Side-chain edits in a minibinder against a streptococcal DUF3775 protein

The target is a DUF3775 domain-containing protein from Streptococcus.

Target sequence: MYRNLIKVAKDVVKLANKRDKDRRENKTFKIISLADIQISDEVDLLSKQIVELLMKLNRDEVIALQTIMYLGRENNVEQKSPDEIFFTRFDEVKSSSQDSKEIEVLYMVDKPLGEYLTEGYRILGIKL

Starting binder sequence: PTDREKANAIYELKLQKIRDPKLARMHKALFDALMDDGDSPWSIYRRLTIFIVMVVRPLEAAQ

The two are predicted to dock like this:
Amino acid sequence: MYRNLIKVAKDVVKLANKRDKDRRENKTFKIISLADIQISDEVDLLSKQIVELLMKLNRDEVIALQTIMYLGRENNVEQKSPDEIFFTRFDEVKSSSQDSKEIEVLYMVDKPLGEYLTEGYRILGIKL
Amino acid sequence: PTDREKANAIYELKLQKIRDPKLARMHKALFDALMDDGDSPWSIYRRLTIFIVMVVRPLEAAQ
Repeated sequence: MYRNLIKVAKDVVKLANKRDKDRRENKTFKIISLADIQISDEVDLLSKQIVELLMKLNRDEVIALQTIMYLGRENNVEQKSPDEIFFTRFDEVKSSSQDSKEIEVLYMVDKPLGEYLTEGYRILGIKL
Repeated sequence: PTDREKANAIYELKLQKIRDPKLARMHKALFDALMDDGDSPWSIYRRLTIFIVMVVRPLEAAQ
């Protein structure tokens, strides 16, 4: 499962790293008043592209990428095979997930995906 | 206003853009997940805006 997602994960990491760099370097984001929020529907291009990539996946594949993201965030050292590490955590994430694919994608889109997916795959023995 | 008050205001303003009750329930589920995660008001604004633009608008336009 996670081996079949390497291509999409590389694409997501590339986009997320660029977005995160742009956000660090361009901190002149203007404060929008609450009245303006109702009329403003701005979506940054890189986040839109990440959503479009993730929305092509089925729900289990999205949960798999979330699992890898959590492995990278938590970064626990375990004396287990990559498959055992992944499927143990995947079963936990899937069993606690009750939301639609759309919600699961939007939940993860703004996370530091480049950092977390890169580290998560490294834990699974795969260099992105 | 507090971050909680800002987040609630953002939620209510974006909710006004949704006509389909099923999509409004999904919007609330997303908001609740983001609040439980402790996300900032700006992160919540971005995600709810993405939901409106990329999920709600296409589905309601097809209805």

Every structure and effect described here comes from a computer model's prediction of the interface, not from measurement.

1. The first mutant changes Met26 to Ala in the binder's second helix, where the methionine rests against the target's Ile103. Predicted binding is reduced, so the starting design stays. Alanine hardly reaches Ile103, and the binder's Lys14 and Tyr45 also lose contacts with the target's Ile37. The position probably needs a longer side chain to cover that hydrophobic surface.

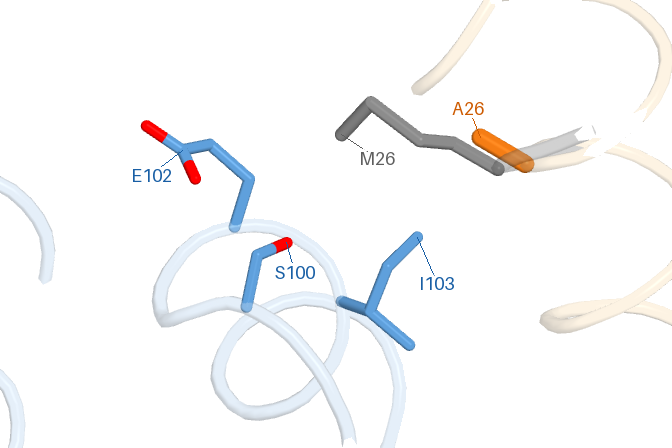
Met26 to Ala, with the old side chain in gray, the new one in orange, and the target's Ser100, Glu102 and Ile103 in blue. These views use one predicted model apiece and draw its polar contacts as dashes; the text goes by what most predictions agree on, which may be fewer bonds.

2. In the binder's third helix, Trp42 to Glu replaces a ring that lies against the target's loop residues Phe29, Ile31 and Ile32. Predicted binding is improved, and this becomes the best design so far. Glutamate fits along the target's Phe29, Lys30 and Ile31 and hydrogen bonds to the Ile31 backbone. The binder's Lys6 now bonds to that backbone too, and its Pro1 meets the target's Leu34. A slimmer, more flexible side chain may suit this loop better than a rigid indole.

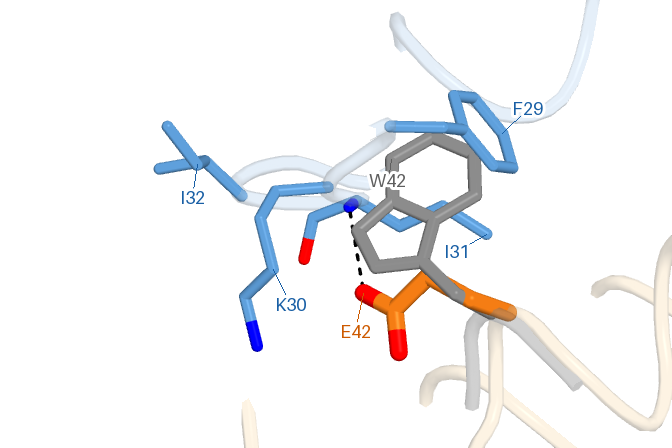
Trp42 to Glu beside the target's Phe29, Lys30, Ile31 and Ile32.

3. Glu42 to Arg reverses the charge of the binder residue that contacts the target's Phe29, Lys30 and Ile31. This reduces predicted binding sharply, and Glu42 is kept. Arginine bonds to the backbone of the target's Lys30 and touches Ile32, while the contacts just gained by the binder's Pro1 and Lys6 disappear. A long, positive side chain is likely a poor neighbor for a loop carrying its own lysine.

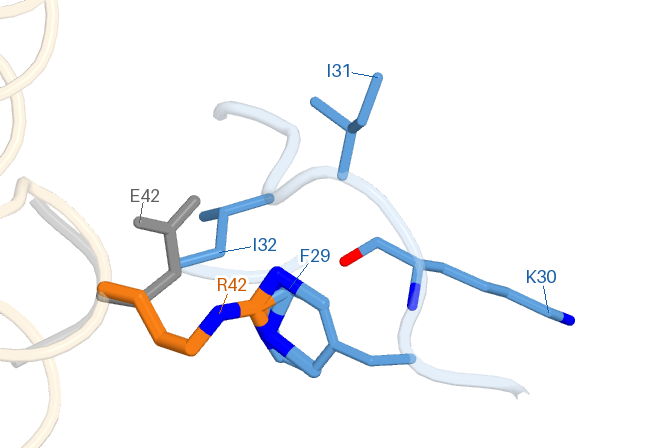
Glu42 to Arg, with the target's loop from Phe29 to Ile32.

4. Arg47 to Gln alters a third-helix residue that hydrogen bonds to the backbone of the target's Leu106 and Tyr107, leans on Asp110 and sits near the like-charged Lys111. Predicted binding is reduced, and the edit is dropped. Of those partners, glutamine keeps only Asp110. It seems to give up arginine's hydrogen bonds while still leaving a sizeable polar group for the interface to accommodate.

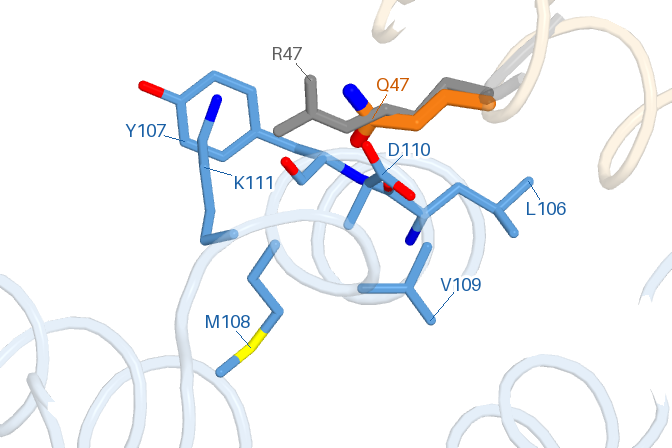
Arg47 to Gln alongside target residues Leu106 through Lys111.

5. Met26 to Val changes a binder residue that, in the best design so far, touches the target's Glu102 and Ile103. The mutant has reduced predicted binding, so methionine stays. Valine reaches Ile103 but not Glu102, and amid other shifts the binder's Asp37 loses its hold on the target's Tyr107. Taken with the alanine result, this suggests that methionine's reach matters and that being hydrophobic is not enough.

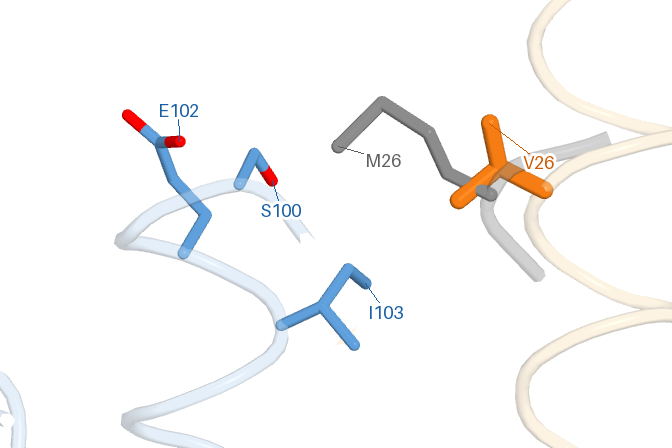
Met26 to Val near the target's Ser100, Glu102 and Ile103.

6. Ala33 to Lys lengthens a second-helix side chain that sits against the target's Tyr107. Predicted binding improves, and Lys33 is carried forward with Glu42. The lysine keeps the Tyr107 contact and adds a salt bridge to the target's Glu104. The likely benefit is that a longer residue can reach a polar partner while still lying against the aromatic ring.

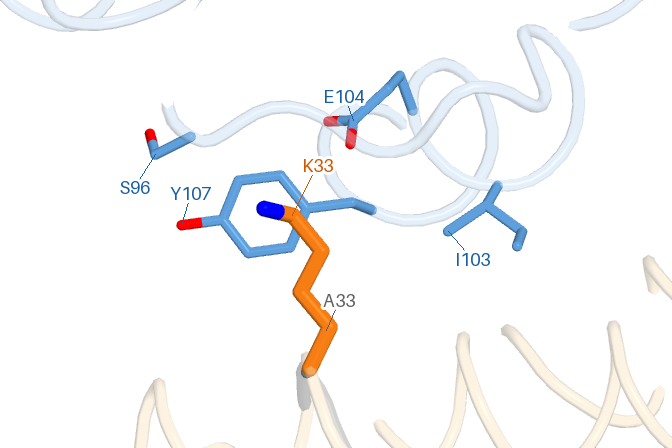
Ala33 to Lys among the target's Ser96, Ile103, Glu104 and Tyr107.

7. Next door on the binder, Leu34 to Tyr replaces another residue in contact with the target's Tyr107. Predicted binding is greatly reduced, and leucine is retained. The new tyrosine still meets Tyr107 and bonds to the backbone of the target's Leu106, but the binder's Arg47 loses its own bond to that backbone, and Lys33 loses its salt bridge. The larger ring probably disturbs its neighbors more than its hydrogen bond can repay.

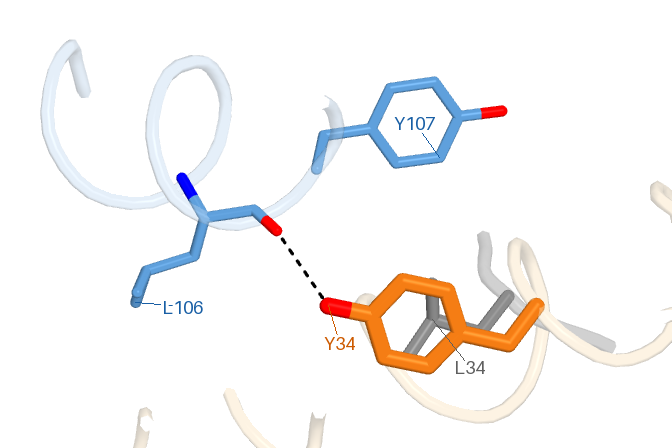
Leu34 to Tyr next to the target's Leu106 and Tyr107.

8. Asp37 to Tyr edits a second-helix residue that touches and hydrogen bonds to the target's Tyr107 and forms a salt bridge with its Lys111. The result is reduced predicted binding, so Asp37 remains. Tyrosine lies against Tyr107 but makes neither polar interaction. A small acidic group appears to serve better beside Lys111 than extra aromatic surface does.

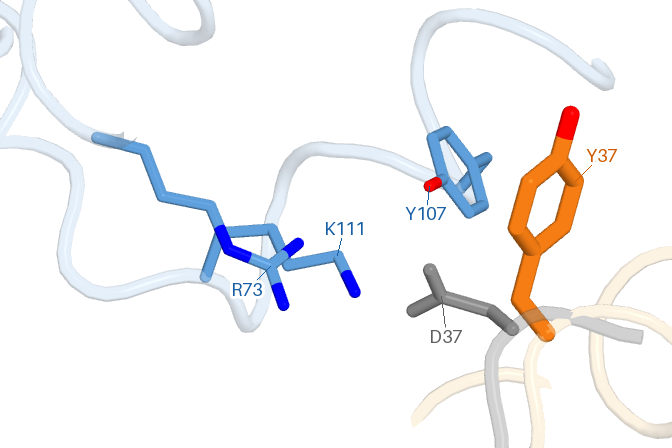
Asp37 to Tyr with the target's Arg73, Tyr107 and Lys111.

9. Lys33 to Tyr exchanges the binder lysine that pairs with the target's Glu104 and rests on Tyr107. Predicted binding is essentially unchanged, and the best design so far keeps lysine. Tyrosine spreads over the target's Gln98, Ile103, Glu104 and Tyr107 and hydrogen bonds to Glu104. Broader contact and a neutral hydrogen bond can apparently stand in for the salt bridge.

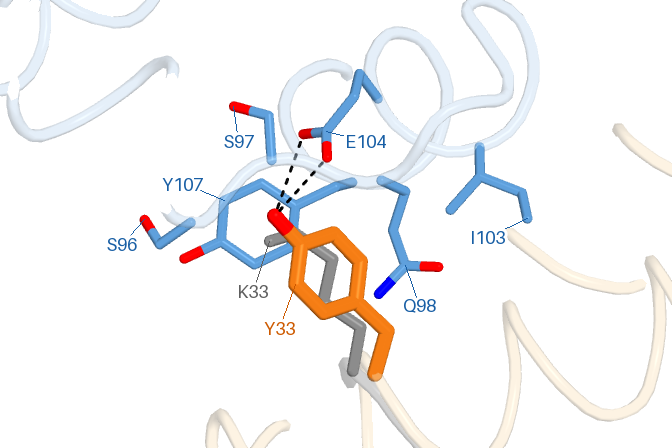
Lys33 to Tyr, with target residues including Gln98, Ile103, Glu104 and Tyr107.

10. Arg47 to Ala trims the binder side chain that bonds to the backbone of the target's Leu106 and Tyr107, contacts Asp110 and lies close to Lys111. Predicted binding is improved, and Ala47 joins the best design so far. Alanine only grazes Leu106, but the binder's Met26, Leu30 and Lys33 gain contact with the target's Ile103, Tyr107 and Glu104, respectively. Relief of charge repulsion cannot be the whole explanation, since glutamine also removes the charge. More plausibly, a very small residue lets the second helix settle against the target.

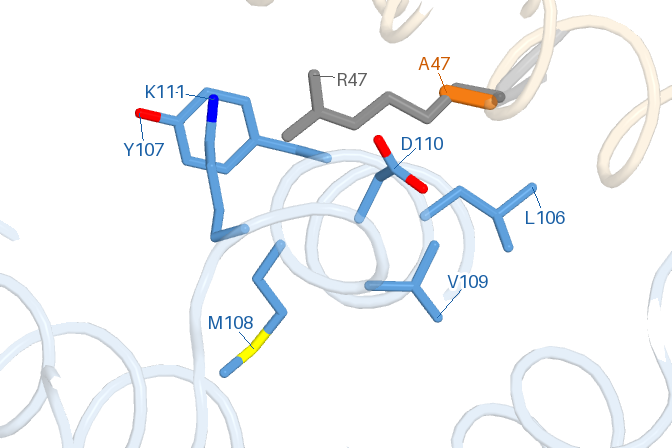
Arg47 to Ala alongside target residues Leu106 through Lys111.

11. In the binder's first helix, Lys14 to Met replaces a salt-bridge partner of the target's Asp41. Predicted binding stays about the same, and the edit is not kept. Methionine just brushes the target's Ile39. The binder's Lys17 loses its own bridge to Asp41 and, along with Leu13, picks up contact with Ile39. New nonpolar contact may offset the lost charge pairs.

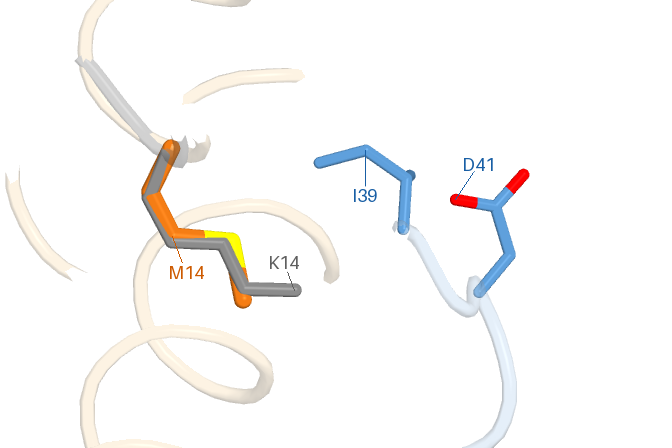
Lys14 to Met near the target's Ile39 and Asp41.

12. Ile50 to Val shortens a third-helix residue nestled against the target's Val43 and Leu106. There is no clear change in predicted binding, so Ile50 stays. Valine touches the same target residues, which suggests that this hydrophobic patch is served about equally well by either branched side chain.

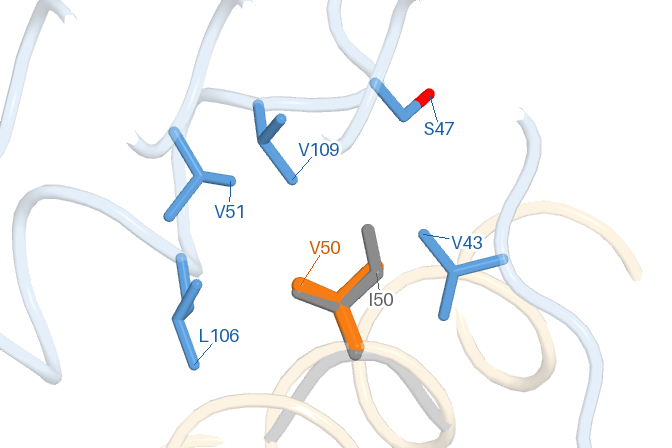
Ile50 to Val, with target residues including Val43, Val51 and Leu106.

13. Glu42 to Met swaps out the binder glutamate that runs along the target's Phe29, Lys30 and Ile31 and bonds to the Ile31 backbone. Predicted binding is effectively unchanged, and glutamate is retained. Methionine touches the target's Lys30 and Ile32, while the backbone bond and the contacts from the binder's Pro1 and Lys6 are gone. Neither those interactions nor the negative charge seems essential, then. What glutamate and methionine share is a flexible, medium-sized side chain without positive charge.

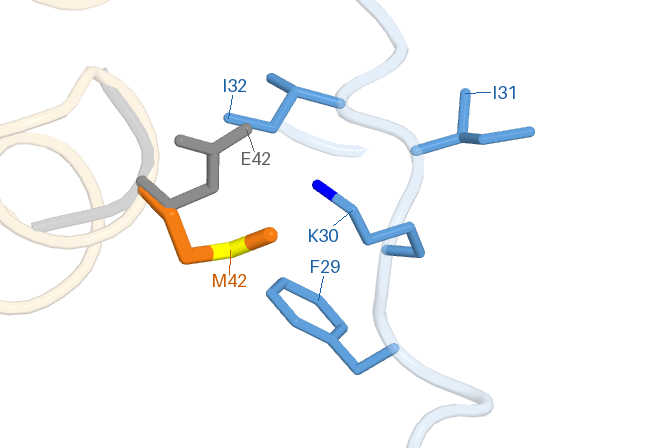
Glu42 to Met beside the target's Phe29, Lys30, Ile31 and Ile32.

14. Leu30 to Phe puts a ring on the binder's second helix where leucine contacts the target's Ile103, Leu106 and Tyr107. A large reduction in predicted binding follows, and Leu30 stays. Phenylalanine keeps Leu106 and Tyr107 but loses Ile103, and the binder's Lys33 and Asp37 fit less closely against the target's Glu104 and Tyr107. The site likely favors leucine's shape over a broad, flat ring.

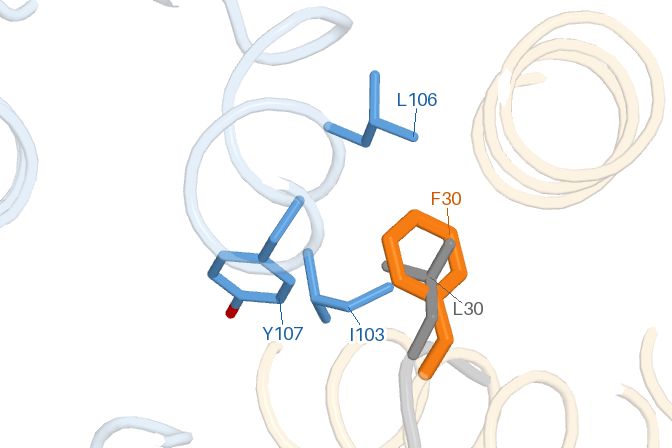
Leu30 to Phe facing the target's Ile103, Leu106 and Tyr107.

15. Ala29 to Glu extends a second-helix residue that only skims the target's Gln98 and Ile103. This leaves predicted binding about where it was, and alanine is kept. Glutamate makes fuller contact with both residues but finds no salt bridge or hydrogen bond. The position probably lies at the rim of the interface, where added contact counts for little.

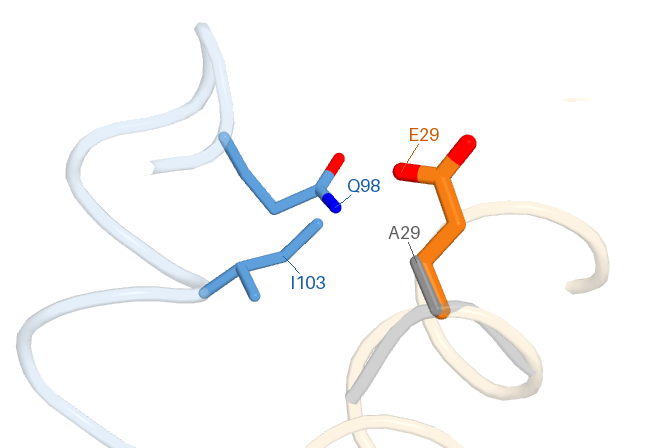
Ala29 to Glu near the target's Gln98 and Ile103.

16. Leu30 to Lys places a charge at the binder position that meets the target's Ile103, Leu106 and Tyr107. Predicted binding is strongly reduced, and the edit is discarded. Lysine touches Leu106 and bonds to its backbone but gives up Ile103 and Tyr107, and the binder's Leu34 also parts from Tyr107. A hydrogen bond is presumably poor compensation for lost packing and a charge in hydrophobic surroundings.

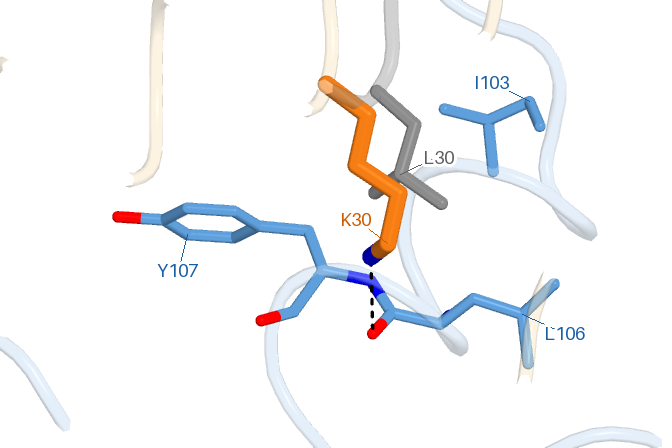
Leu30 to Lys facing the target's Ile103, Leu106 and Tyr107.

17. Val55 to Glu changes a third-helix residue that lies against the target's Glu102. Predicted binding is roughly unchanged, so valine remains. The new glutamate keeps that contact even though it brings like charges together. The contacts do not explain why this goes unpenalized, though solvent may screen the repulsion.

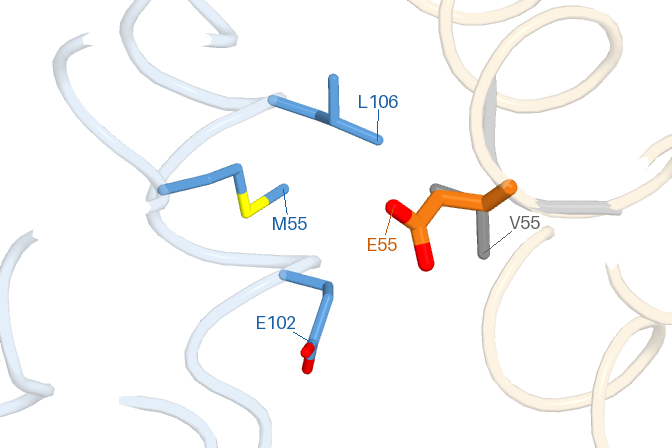
Val55 to Glu with the target's Met55, Glu102 and Leu106.

18. Lys14 to Phe substitutes an aromatic ring for the first-helix lysine paired with the target's Asp41. Predicted binding shows no real change, and Lys14 is kept. Phenylalanine rests on the target's Ile39, as the binder's Leu13 and Lys17 now do, and Lys17 lets go of Asp41. As with methionine, the helix seems to trade charge pairing for nonpolar contact at little net cost.

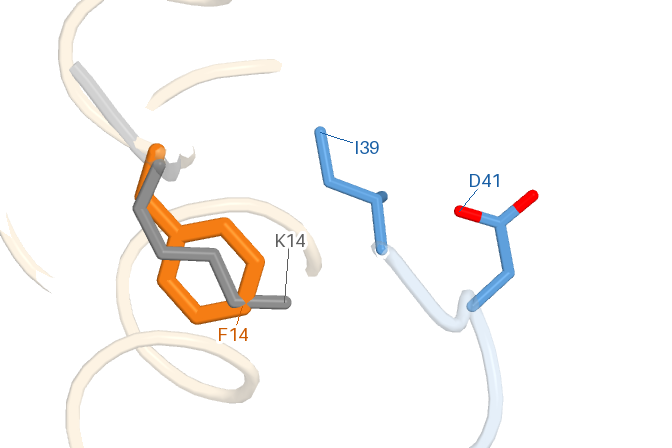
Lys14 to Phe near the target's Ile39 and Asp41.

The best design overall is mutant 10, which combines Trp42 to Glu, Ala33 to Lys and Arg47 to Ala. Its predicted binding is greatly improved over the start, and its interface is modelled with confidence.

Final binder sequence: PTDREKANAIYELKLQKIRDPKLARMHKALFDKLMDDGDSPESIYRALTIFIVMVVRPLEAAQ

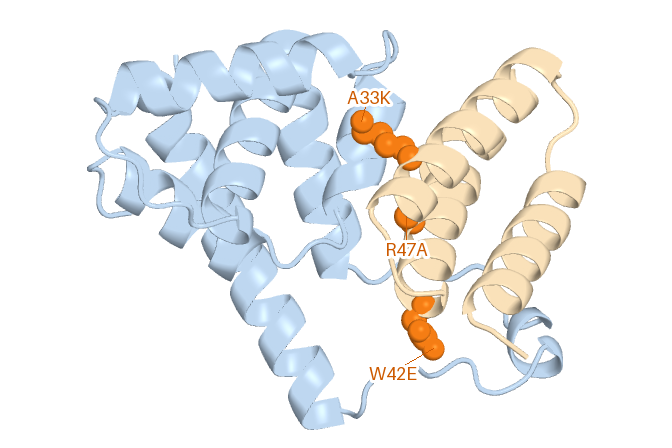
The whole final complex, with the target in pale blue, the binder in pale orange and the side chains that differ from the start as orange spheres.

The predictions favor a binder whose second helix fits closely against the target's Ile103, Glu104, Leu106 and Tyr107. On the binder, that means leucines at 30 and 34, the reach of methionine at 26, and a residue at 33 long enough to engage the target's Glu104, either lysine or tyrosine. Aspartate is preferred at 37, where it bonds to the target's Tyr107 and pairs with Arg73 and Lys111. In the third helix, the predictions favor alanine at 47 and a flexible, medium-sized residue such as glutamate or methionine at 42.

The modelled interface also includes hydrophobic contacts from the binder's Ile50, Phe51, Val53 and Met54, and polar links from its Asp39, Ser43, Tyr45, Arg46 and Arg57. Of these only Ile50 is varied, and valine does about as well. Binder positions 14, 29 and 55 tolerate the substitutions tried without a predicted gain.

The edits most worth avoiding, by these predictions, are phenylalanine or lysine at binder position 30, tyrosine at 34 and arginine at 42, followed by short side chains at 26, tyrosine at 37 and glutamine at 47. Several of these make a new hydrogen bond and still reduce predicted binding, so any new contact needs to be weighed against what the neighboring residues lose.